Mutating a minibinder against a Chloroflexota cyclic nucleotide-binding domain

The target was a cyclic nucleotide-binding domain-containing protein from Chloroflexota.

Target sequence: MSISIDLLKRVPLFANLEKDELAQIALICTEEKVSPNELVIEQNTTGTEMYIIADGSMDVFISGLNNSRSLVVLGRGQVIGEMALIDEGYRSASVRATNGEARLYRVESEDFYELCEKYNHIGYIVMRNLAVDVAFKLRHRNLAEL

Starting binder: MIDVDDLSEEELKELVEEELEDLIEFMDEHEDEEGIVAMYSVVYEDEDGEQRWRYLFLKREDGKWYLIDPSDIGDILDPLLI

Folding the sequences together gives this model.
Amino acid sequence: MSISIDLLKRVPLFANLEKDELAQIALICTEEKVSPNELVIEQNTTGTEMYIIADGSMDVFISGLNNSRSLVVLGRGQVIGEMALIDEGYRSASVRATNGEARLYRVESEDFYELCEKYNHIGYIVMRNLAVDVAFKLRHRNLAEL
Amino acid sequence: MIDVDDLSEEELKELVEEELEDLIEFMDEHEDEEGIVAMYSVVYEDEDGEQRWRYLFLKREDGKWYLIDPSDIGDILDPLLI
């Protein structure tokens, strides 16, 4: 089932894309249903895909030797694994569905790069938004360490 | 830290705009998860027609929801670059 444009409008990464540009993004999204507590991204691996959360909630967590710790829960309109659009796709945390089912849309980085080669404005806007997001996270990381 | 119960419905609508129903559903679904931290995103249009977004960070503590400052959770933001 194709991803709705209304959902894509809620994704910060796609802010300021036109409706026809969002339609192009929709063409490279693949629906994936996730069972309760199912692991989608594993810490300390690499991957070439990101996900958009359509329904349900996803728990971002890290695991040590004998324990795990939930860091944050994410919901509809948010993305996971977006660093695959920038580098080798290193996964600094694990992500699993919470107690309920989740519905995600997978985007492969290779498909995204091909789309951006065809539509340079999509590439510009998405990479600009990603840079803003990274800058936000970096600035708040540094403040916490002072 | 702001107790979400101290916000009026209008104040919540100003924070989340058209997505208030989704936020309420999220809070209801996780009301029994003490200590949970959530990040909620809101995309909105500014006065110039430019789309921007903000993050809201929520914490479930002692049976209540609190809006918290991202600087209070900065040590977990690095792993969110996944």
């Amino acid at each position: 089932m194709s991803i709705s444009i209304d959902l894509l409008k809620r994704v910060p990464l796609f802010a300021n894309l036109e409706k026809d540009e969002l339609a192009q993004i929709a063409l490279i999204c693949t629906e994936e249903k996730v069972s309760p507590n199912e692991l989608v991204i594993e810490q300390n691996t690499t991957g070439t895909e990101m996900y958009i959360i359509a329904d349900g909630s996803m728990d971002v967590f890290i695991s040590g030797l004998n324990n795990s710790r939930s860091l944050v829960v994410l919901g509809r309109g948010q993305v996971i694994g977006e660093m695959a659009l920038i580098d080798e796709g290193y996964r600094s945390a694990s992500v699993r569905a919470t107690n309920g089912e989740a519905r995600l849309y997978r985007v492969e980085s290779e498909d995204f790069y091909e789309l951006c080669e065809k539509y340079n404005h999509i590439g510009y806007i998405v990479m600009r938004n990603l840079a803003v997001d990274v800058a936000f996270k970096l600035r708040h990381r540094n403040l916490a360490e002072l | 830290m702001i107790d979400v119960d101290d916000l009026s419905e209008e104040e919540l609508k100003e924070l989340v705009e058209e997505e208030l129903e989704d936020l309420i559903e999220f809070m209801d679904e996780h009301e029994d998860e003490e200590g949970i931290v959530a990040m909620y995103s809101v995309v909105y249009e500014d006065e110039d027609g430019e789309q921007r977004w903000r993050y809201l960070f929520l914490k479930r503590e002692d049976g209540k929801w609190y809006l918290i400052d991202p600087s209070d959770i900065g040590d977990i933001l690095d792993p969110l670059l996944i």

Every structure here, and every gain, loss or tie in binding, was computed rather than measured.

Step 1. With Ser71Ala/Leu81Phe in the binder, predicted binding stayed put. Position 71, in the binder's third helix, only grazed the target as either residue. Phe81, in the tail, kept the leucine's contacts with the target's Met83, Val134 and Lys137 and its backbone hydrogen bond to Ser92. The site seemed to accept a ring without rewarding it, and the starting design remained the parent sequence.

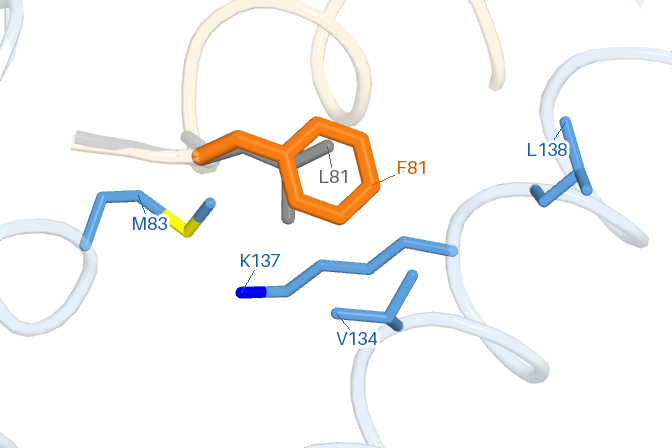
Leu81Phe beside the target's Met83, Val134, Lys137 and Leu138, with the old side chain gray, the new one orange and target residues blue. The close-ups each come from a single predicted structure, whose polar contacts are dashed; a bond that most other predictions lack is treated as absent in the text.

Step 2. What Gln51Ala/Leu81Pro produced was weaker predicted binding. Ala51, on the binder's second strand, lost the glutamine's side-chain hydrogen bond to the backbone of the target's Asn16. Pro81 still touched the target's Met83 but gave up Val134, Lys137 and the bond to Ser92. Proline is short and has no backbone NH, which may have made it a poor fit. Neither mutation was kept.

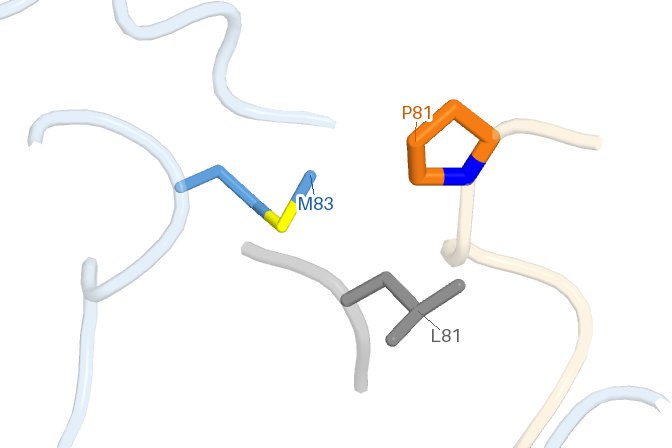
Leu81Pro near the target's Met83, with the old binder laid onto the new pose.

Step 3. Tyr55Met/Ile82Thr was expected to weaken the complex. Met55, on the second strand, lay against the target's Asp133, Phe136 and Lys137, but could not replace the tyrosine's hydrogen bond to Asp133. At the binder's C-terminus, Thr82 lost backbone bonds to the target's Gly81, Glu82 and Met83, along with contact with Ala93. Either loss could have mattered, and the parent sequence stood.

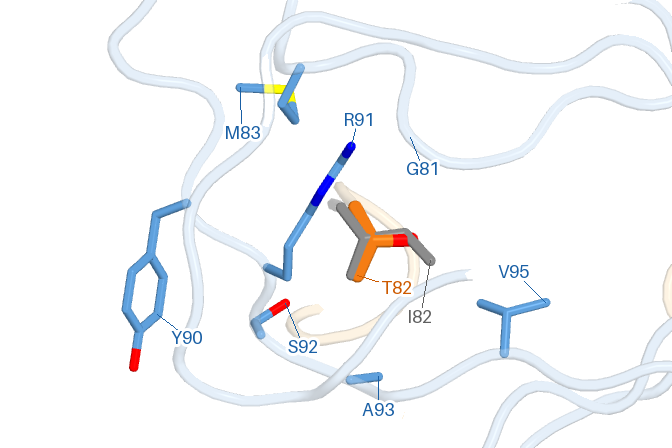
Ile82Thr among the target's Gly81, Met83, Tyr90, Arg91, Ser92, Ala93 and Val95.

Step 4. When Tyr40Ser/Asp78Thr was made, predicted binding went down. Neutral Thr78, in the third helix, still touched the target's Arg141 but could not form the aspartate's salt bridge. Position 40, on the first strand, had only brushed the target's Arg10, yet the binder's Asp22 also lost its salt bridge to that arginine. Poorer charge pairing was a plausible cause, and the pair was dropped.

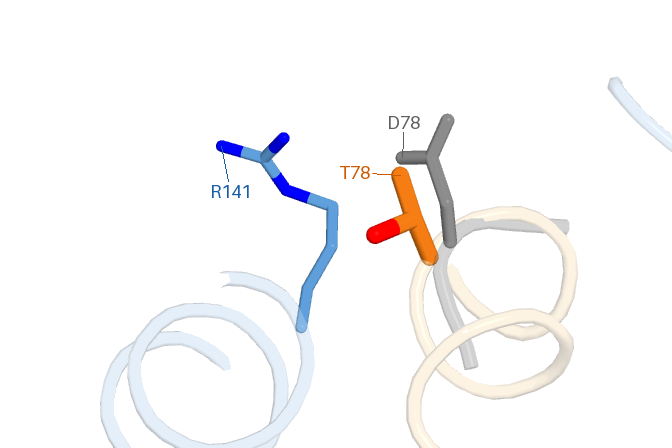
Asp78Thr next to the target's Arg141.

Step 5. The result of Trp53Phe/Pro79Tyr was tighter predicted binding. Phe53, on the second strand, kept the tryptophan's contacts with the target's Pro12, Asn129 and Val132, trading Ala15 for Asp133. Tyr79, in the third helix, retained the proline's contact with the target's Leu71 and backbone bond to Ser92, and also reached Ile62. Covering more greasy surface may have helped, though neither mutation was tested alone. This design became the parent sequence.

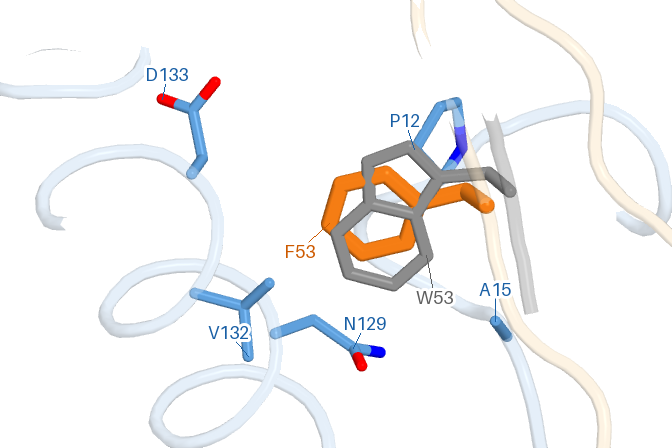
Trp53Phe with the target's Pro12, Ala15, Asn129, Val132 and Asp133.

Step 6. His30Val/Val43Tyr was expected to weaken the complex greatly. Val30, in the second helix, touched the target's Val73 but had no polar group to keep the histidine's hydrogen bond to Ser57. On the first strand, Val43 had nestled against the target's Arg10 and Pro12, whereas Tyr43 merely skimmed Lys9, perhaps being too bulky for that spot. Both mutations were discarded.

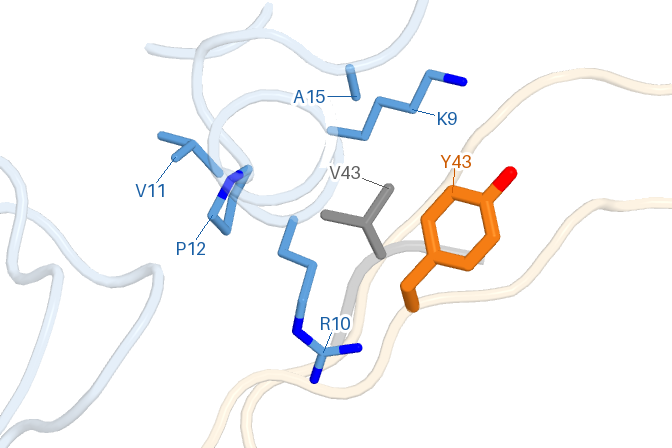
Val43Tyr near the target's Lys9, Arg10, Val11, Pro12 and Ala15.

Step 7. With Gln51Asn/Phe57Ser, predicted binding fell sharply. Asn51, a carbon shorter than glutamine, lost contact with the target's Ala15 and the side-chain bond to the backbone of Asn16. Further along the second strand, Phe57 had rested on the target's Phe136, while little Ser57 made no lasting contact. Both side chains were probably too short, and the parent sequence was retained.

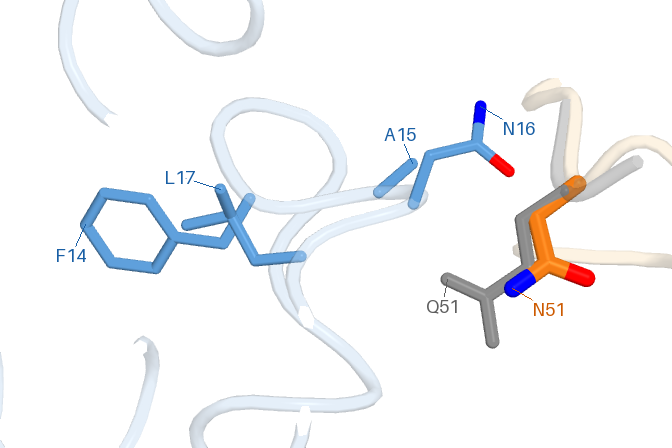
Gln51Asn beside the target's Phe14, Ala15, Asn16 and Leu17.

Step 8. What Val37Tyr/Pro70Leu produced was much weaker predicted binding. Tyr37, on the first strand, kept its backbone pairing with the target's Val73 and added Leu71, but lost the valine's contact with Val72. Leu70, in the third helix, touched the target's Phe136 and His140 as proline had, although the binder's Phe57 came away from Phe136. These shifts did not clearly explain so large a drop, and neither mutation stayed.

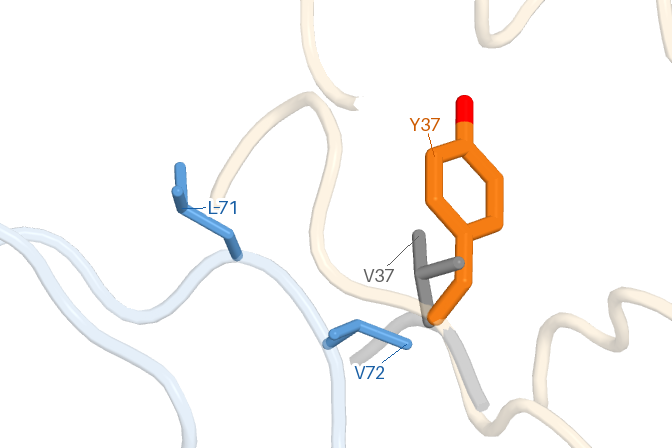
Val37Tyr alongside the target's Leu71 and Val72.

Step 9. Asp22Pro/Phe57His was expected to weaken the complex. His57 still met the target's Phe136, though with a more polar ring. Pro22 gave up the aspartate's salt bridge to the target's Arg10 and may have distorted the second helix, where the binder's His30 lost its bond to the target's Ser57. The parent sequence was unchanged.

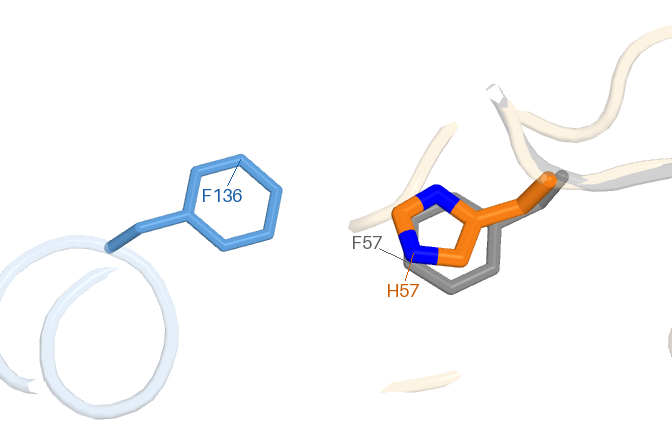
Phe57His against the target's Phe136.

Step 10. When Ser41Leu/Phe57Lys was made, predicted binding dropped steeply. In the parent sequence, Ser41 on the first strand touched the target's Pro12, and Phe57 touched its Phe136. The mutant could not be placed on the target with confidence, so its contacts were unknown. Crowding by leucine or a charge on a greasy patch were possible causes, and the pair was set aside.

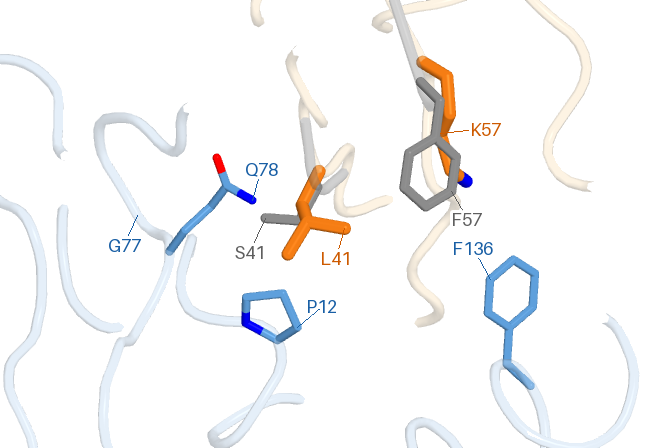
Ser41Leu/Phe57Lys with the target's Pro12, Gly77, Gln78 and Phe136.

Step 11. The outcome of Tyr40Phe/Val43Ile was essentially unaltered predicted binding. Position 40 stayed on the fringe, with Phe40 just brushing the target's Gln78. Ile43 kept the valine's contacts with the target's Arg10 and Pro12 and added Val11. A slightly larger branched side chain apparently fitted where tyrosine had not, but the parent sequence was kept.

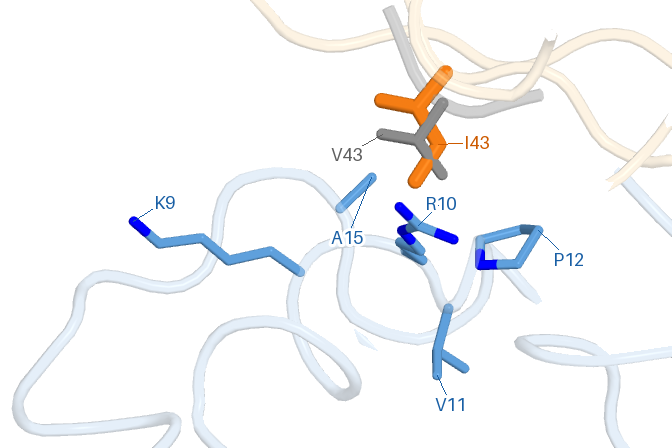
Val43Ile near the target's Lys9, Arg10, Val11, Pro12 and Ala15.

Step 12. His30Asn/Val37Ile was expected to strengthen the complex. Asn30 preserved the hydrogen bond to the target's Ser57, and Ile37 preserved backbone pairing with its Val73 while losing Val72. The binder's Phe26 gained contact with the target's Leu74 and Gly75. Better seating of the second helix may have outweighed the binder's Glu25 approaching the target's like-charged Asp55, and Glu19 leaving the target's Arg10. Both mutations entered the parent sequence.

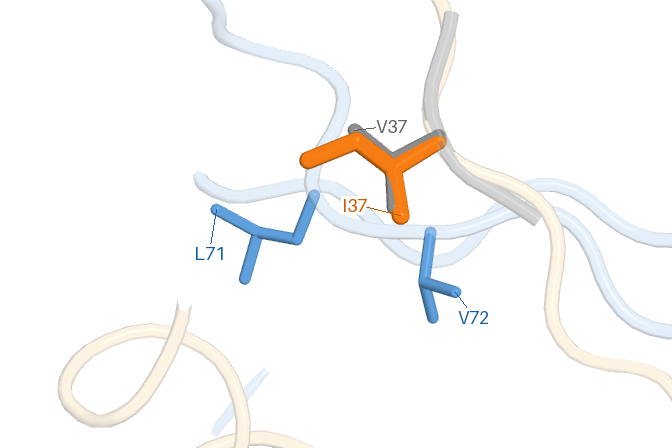
Val37Ile alongside the target's Leu71 and Val72.

Step 13. With Ser71Asp/Asp75Gly, predicted binding went down. Asp71 turned a glancing contact with the target's His140 into a hydrogen bond. Position 75 had made no lasting contact, and as glycine it only grazed the target's Asn142 and Glu145. Glycine may have loosened the third helix, and the binder's Glu18 lost a salt bridge that the parent sequence made to the target's Arg10. Neither mutation was adopted.

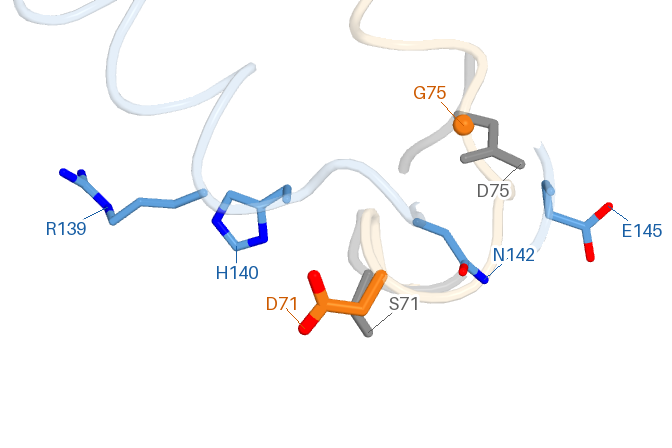
Ser71Asp/Asp75Gly near the target's Arg139, His140, Asn142 and Glu145.

Step 14. What Gly35Ala/Ile36Pro produced was far weaker predicted binding. At the start of the first strand, Ala35 newly grazed the target's Ser70, while Pro36 kept contact with its Val73 and added Ser70. However, the binder's Glu18 and Asp22 lost their salt bridges to the target's Arg10, and Glu19 stepped in. Stiffening this stretch may have shifted the neighboring helix. The pair was dropped.

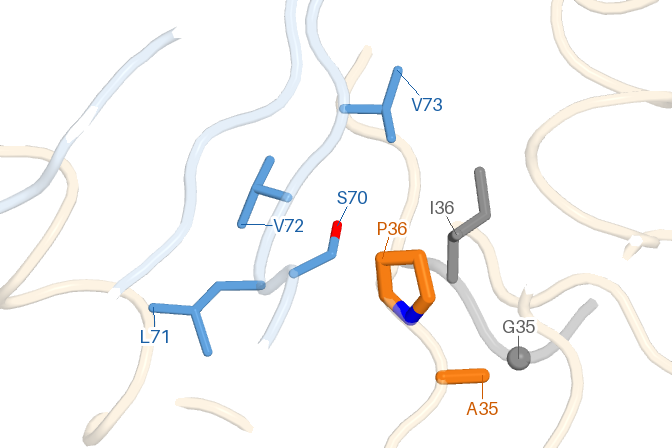
Gly35Ala/Ile36Pro beside the target's Ser70, Leu71, Val72 and Val73.

Step 15. Gly35Ala/Ser71Asp was expected to weaken the complex. Like the glycine, Ala35 made no lasting contact, and Asp71 again bonded to the target's His140. Elsewhere, the binder's Glu18 parted from the target's Arg10, and its Phe26 from the target's Leu74. The new bond apparently did not make up for such losses, and the parent sequence stood.

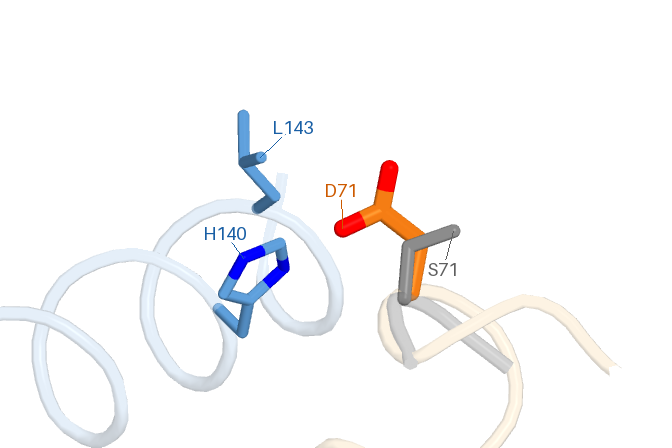
Ser71Asp with the target's His140 and Leu143.

Step 16. When Leu56Ala/Ser71Asp was made, predicted binding fell a long way. Asp71 bonded to the target's His140 and touched Leu143. Position 56, on the second strand, had no steady contact as either residue, so trimming it may have disturbed the binder's own fold. Hydrogen bonds from the binder's Glu29 and Tyr40 to the target's Ser57 and Arg10, respectively, disappeared. Neither mutation was kept.

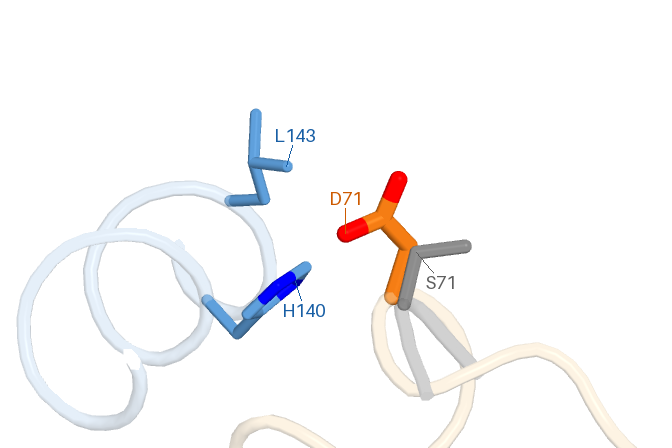
Ser71Asp next to the target's His140 and Leu143.

Step 17. The result of Glu19Tyr/Ser71Asp was much weaker predicted binding. Asp71 behaved as in the previous step. In the loop before the second helix, Glu19 had no steady contact in this parent sequence, and Tyr19 only skimmed the target's Arg10. The binder's Tyr40 lost its bond to that arginine, so the new ring may have unsettled the site. The pair was discarded.

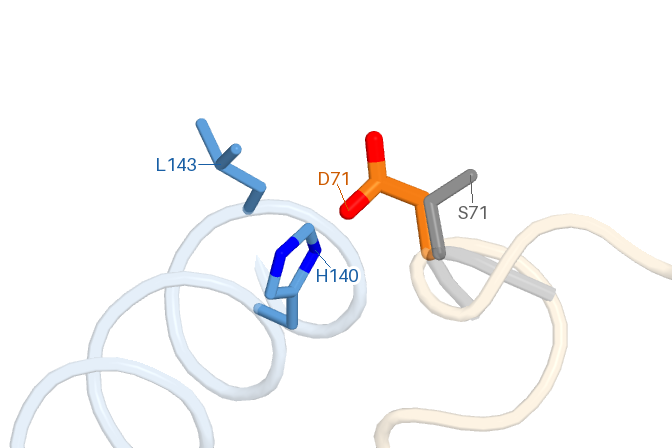
Ser71Asp beside the target's His140 and Leu143.

Step 18. Ile36Pro/Ile73Ala was expected to weaken the complex severely. Pro36 touched the target's Ser70 and Leu71 as well as Val73, while position 73, in the third helix, stayed clear of the target. As in step 14, the binder's Glu19 replaced Glu18 and Asp22 at the target's Arg10. The repeat pointed to the proline, without proving it responsible, and the parent sequence was retained.

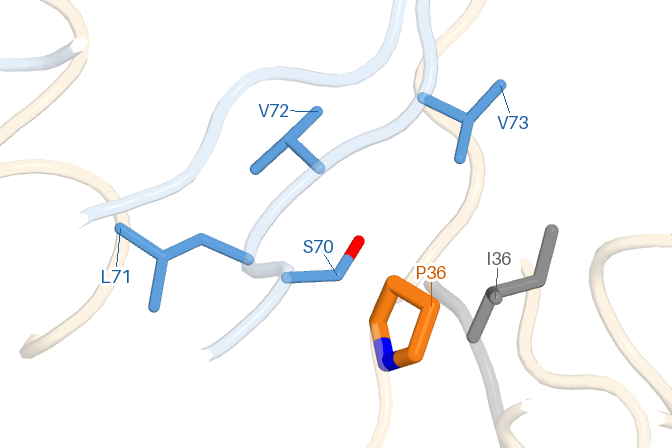
Ile36Pro along the target's Ser70, Leu71, Val72 and Val73.

Step 19. With Gly35Ala/Tyr40Phe, predicted binding went down sharply. Ala35 again made no lasting contact. In this parent sequence, Tyr40 hydrogen-bonded to the target's Arg10, which phenylalanine, lacking the hydroxyl, could not do. The binder's Glu18 and Asp22 also left that arginine as Glu19 moved in. The hydroxyl may have mattered more than in step 11, when it made no such bond. Neither mutation was carried forward.

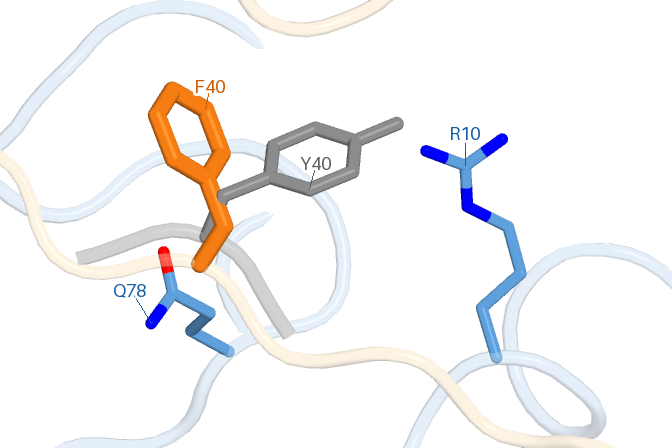
Tyr40Phe near the target's Arg10 and Gln78.

The best design came from step 12 and carried His30Asn/Val37Ile/Trp53Phe/Pro79Tyr. It was predicted to bind far better than the starting binder, with a confidently modelled interface.

Final binder: MIDVDDLSEEELKELVEEELEDLIEFMDENEDEEGIIAMYSVVYEDEDGEQRFRYLFLKREDGKWYLIDPSDIGDILDYLLI

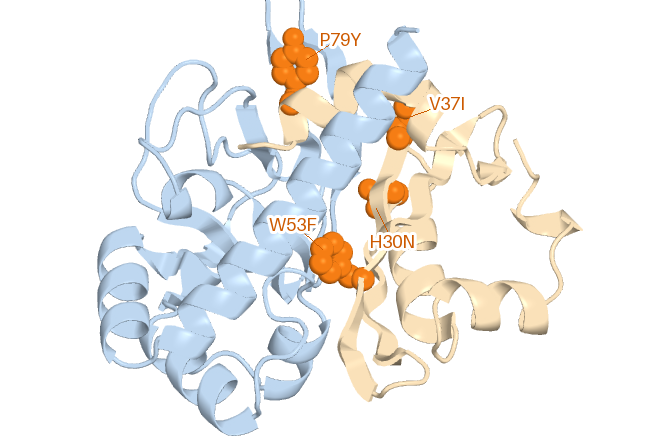
The final complex, with the target pale blue, the binder pale orange and side chains that differ from the start as orange spheres.

The predictions favored a binder whose first strand paired with the target's Val73 through the backbone at positions 37 and 39. Branched hydrophobic residues suited binder positions 36, 37 and 43, with a small serine at 41. Binder rings at 26, 53, 57 and 79 covered the target's Val73, Pro12, Phe136 and Ile62, respectively. The tail did best with large hydrophobic residues: leucine or phenylalanine at 81, against the target's Met83 and Val134, and isoleucine at 82.

Among polar contacts, the predictions favored the binder's Glu18, Asp22 and Tyr40 around the target's Arg10, and Asp78 opposite its Arg141. They also favored hydrogen bonds from the binder's Asn30, Gln51 and Tyr55 to the target's Ser57, Asn16 and Asp133, respectively.

Since mutations came in pairs, individual blame remained uncertain. Still, the predictions argued against proline at binder positions 22, 36 or 81, tyrosine at 37 or 43, polar replacements for Phe57, and alanine at 35 or 56. They also went against Asp71, whose extra hydrogen bond appeared only in designs that fared worse.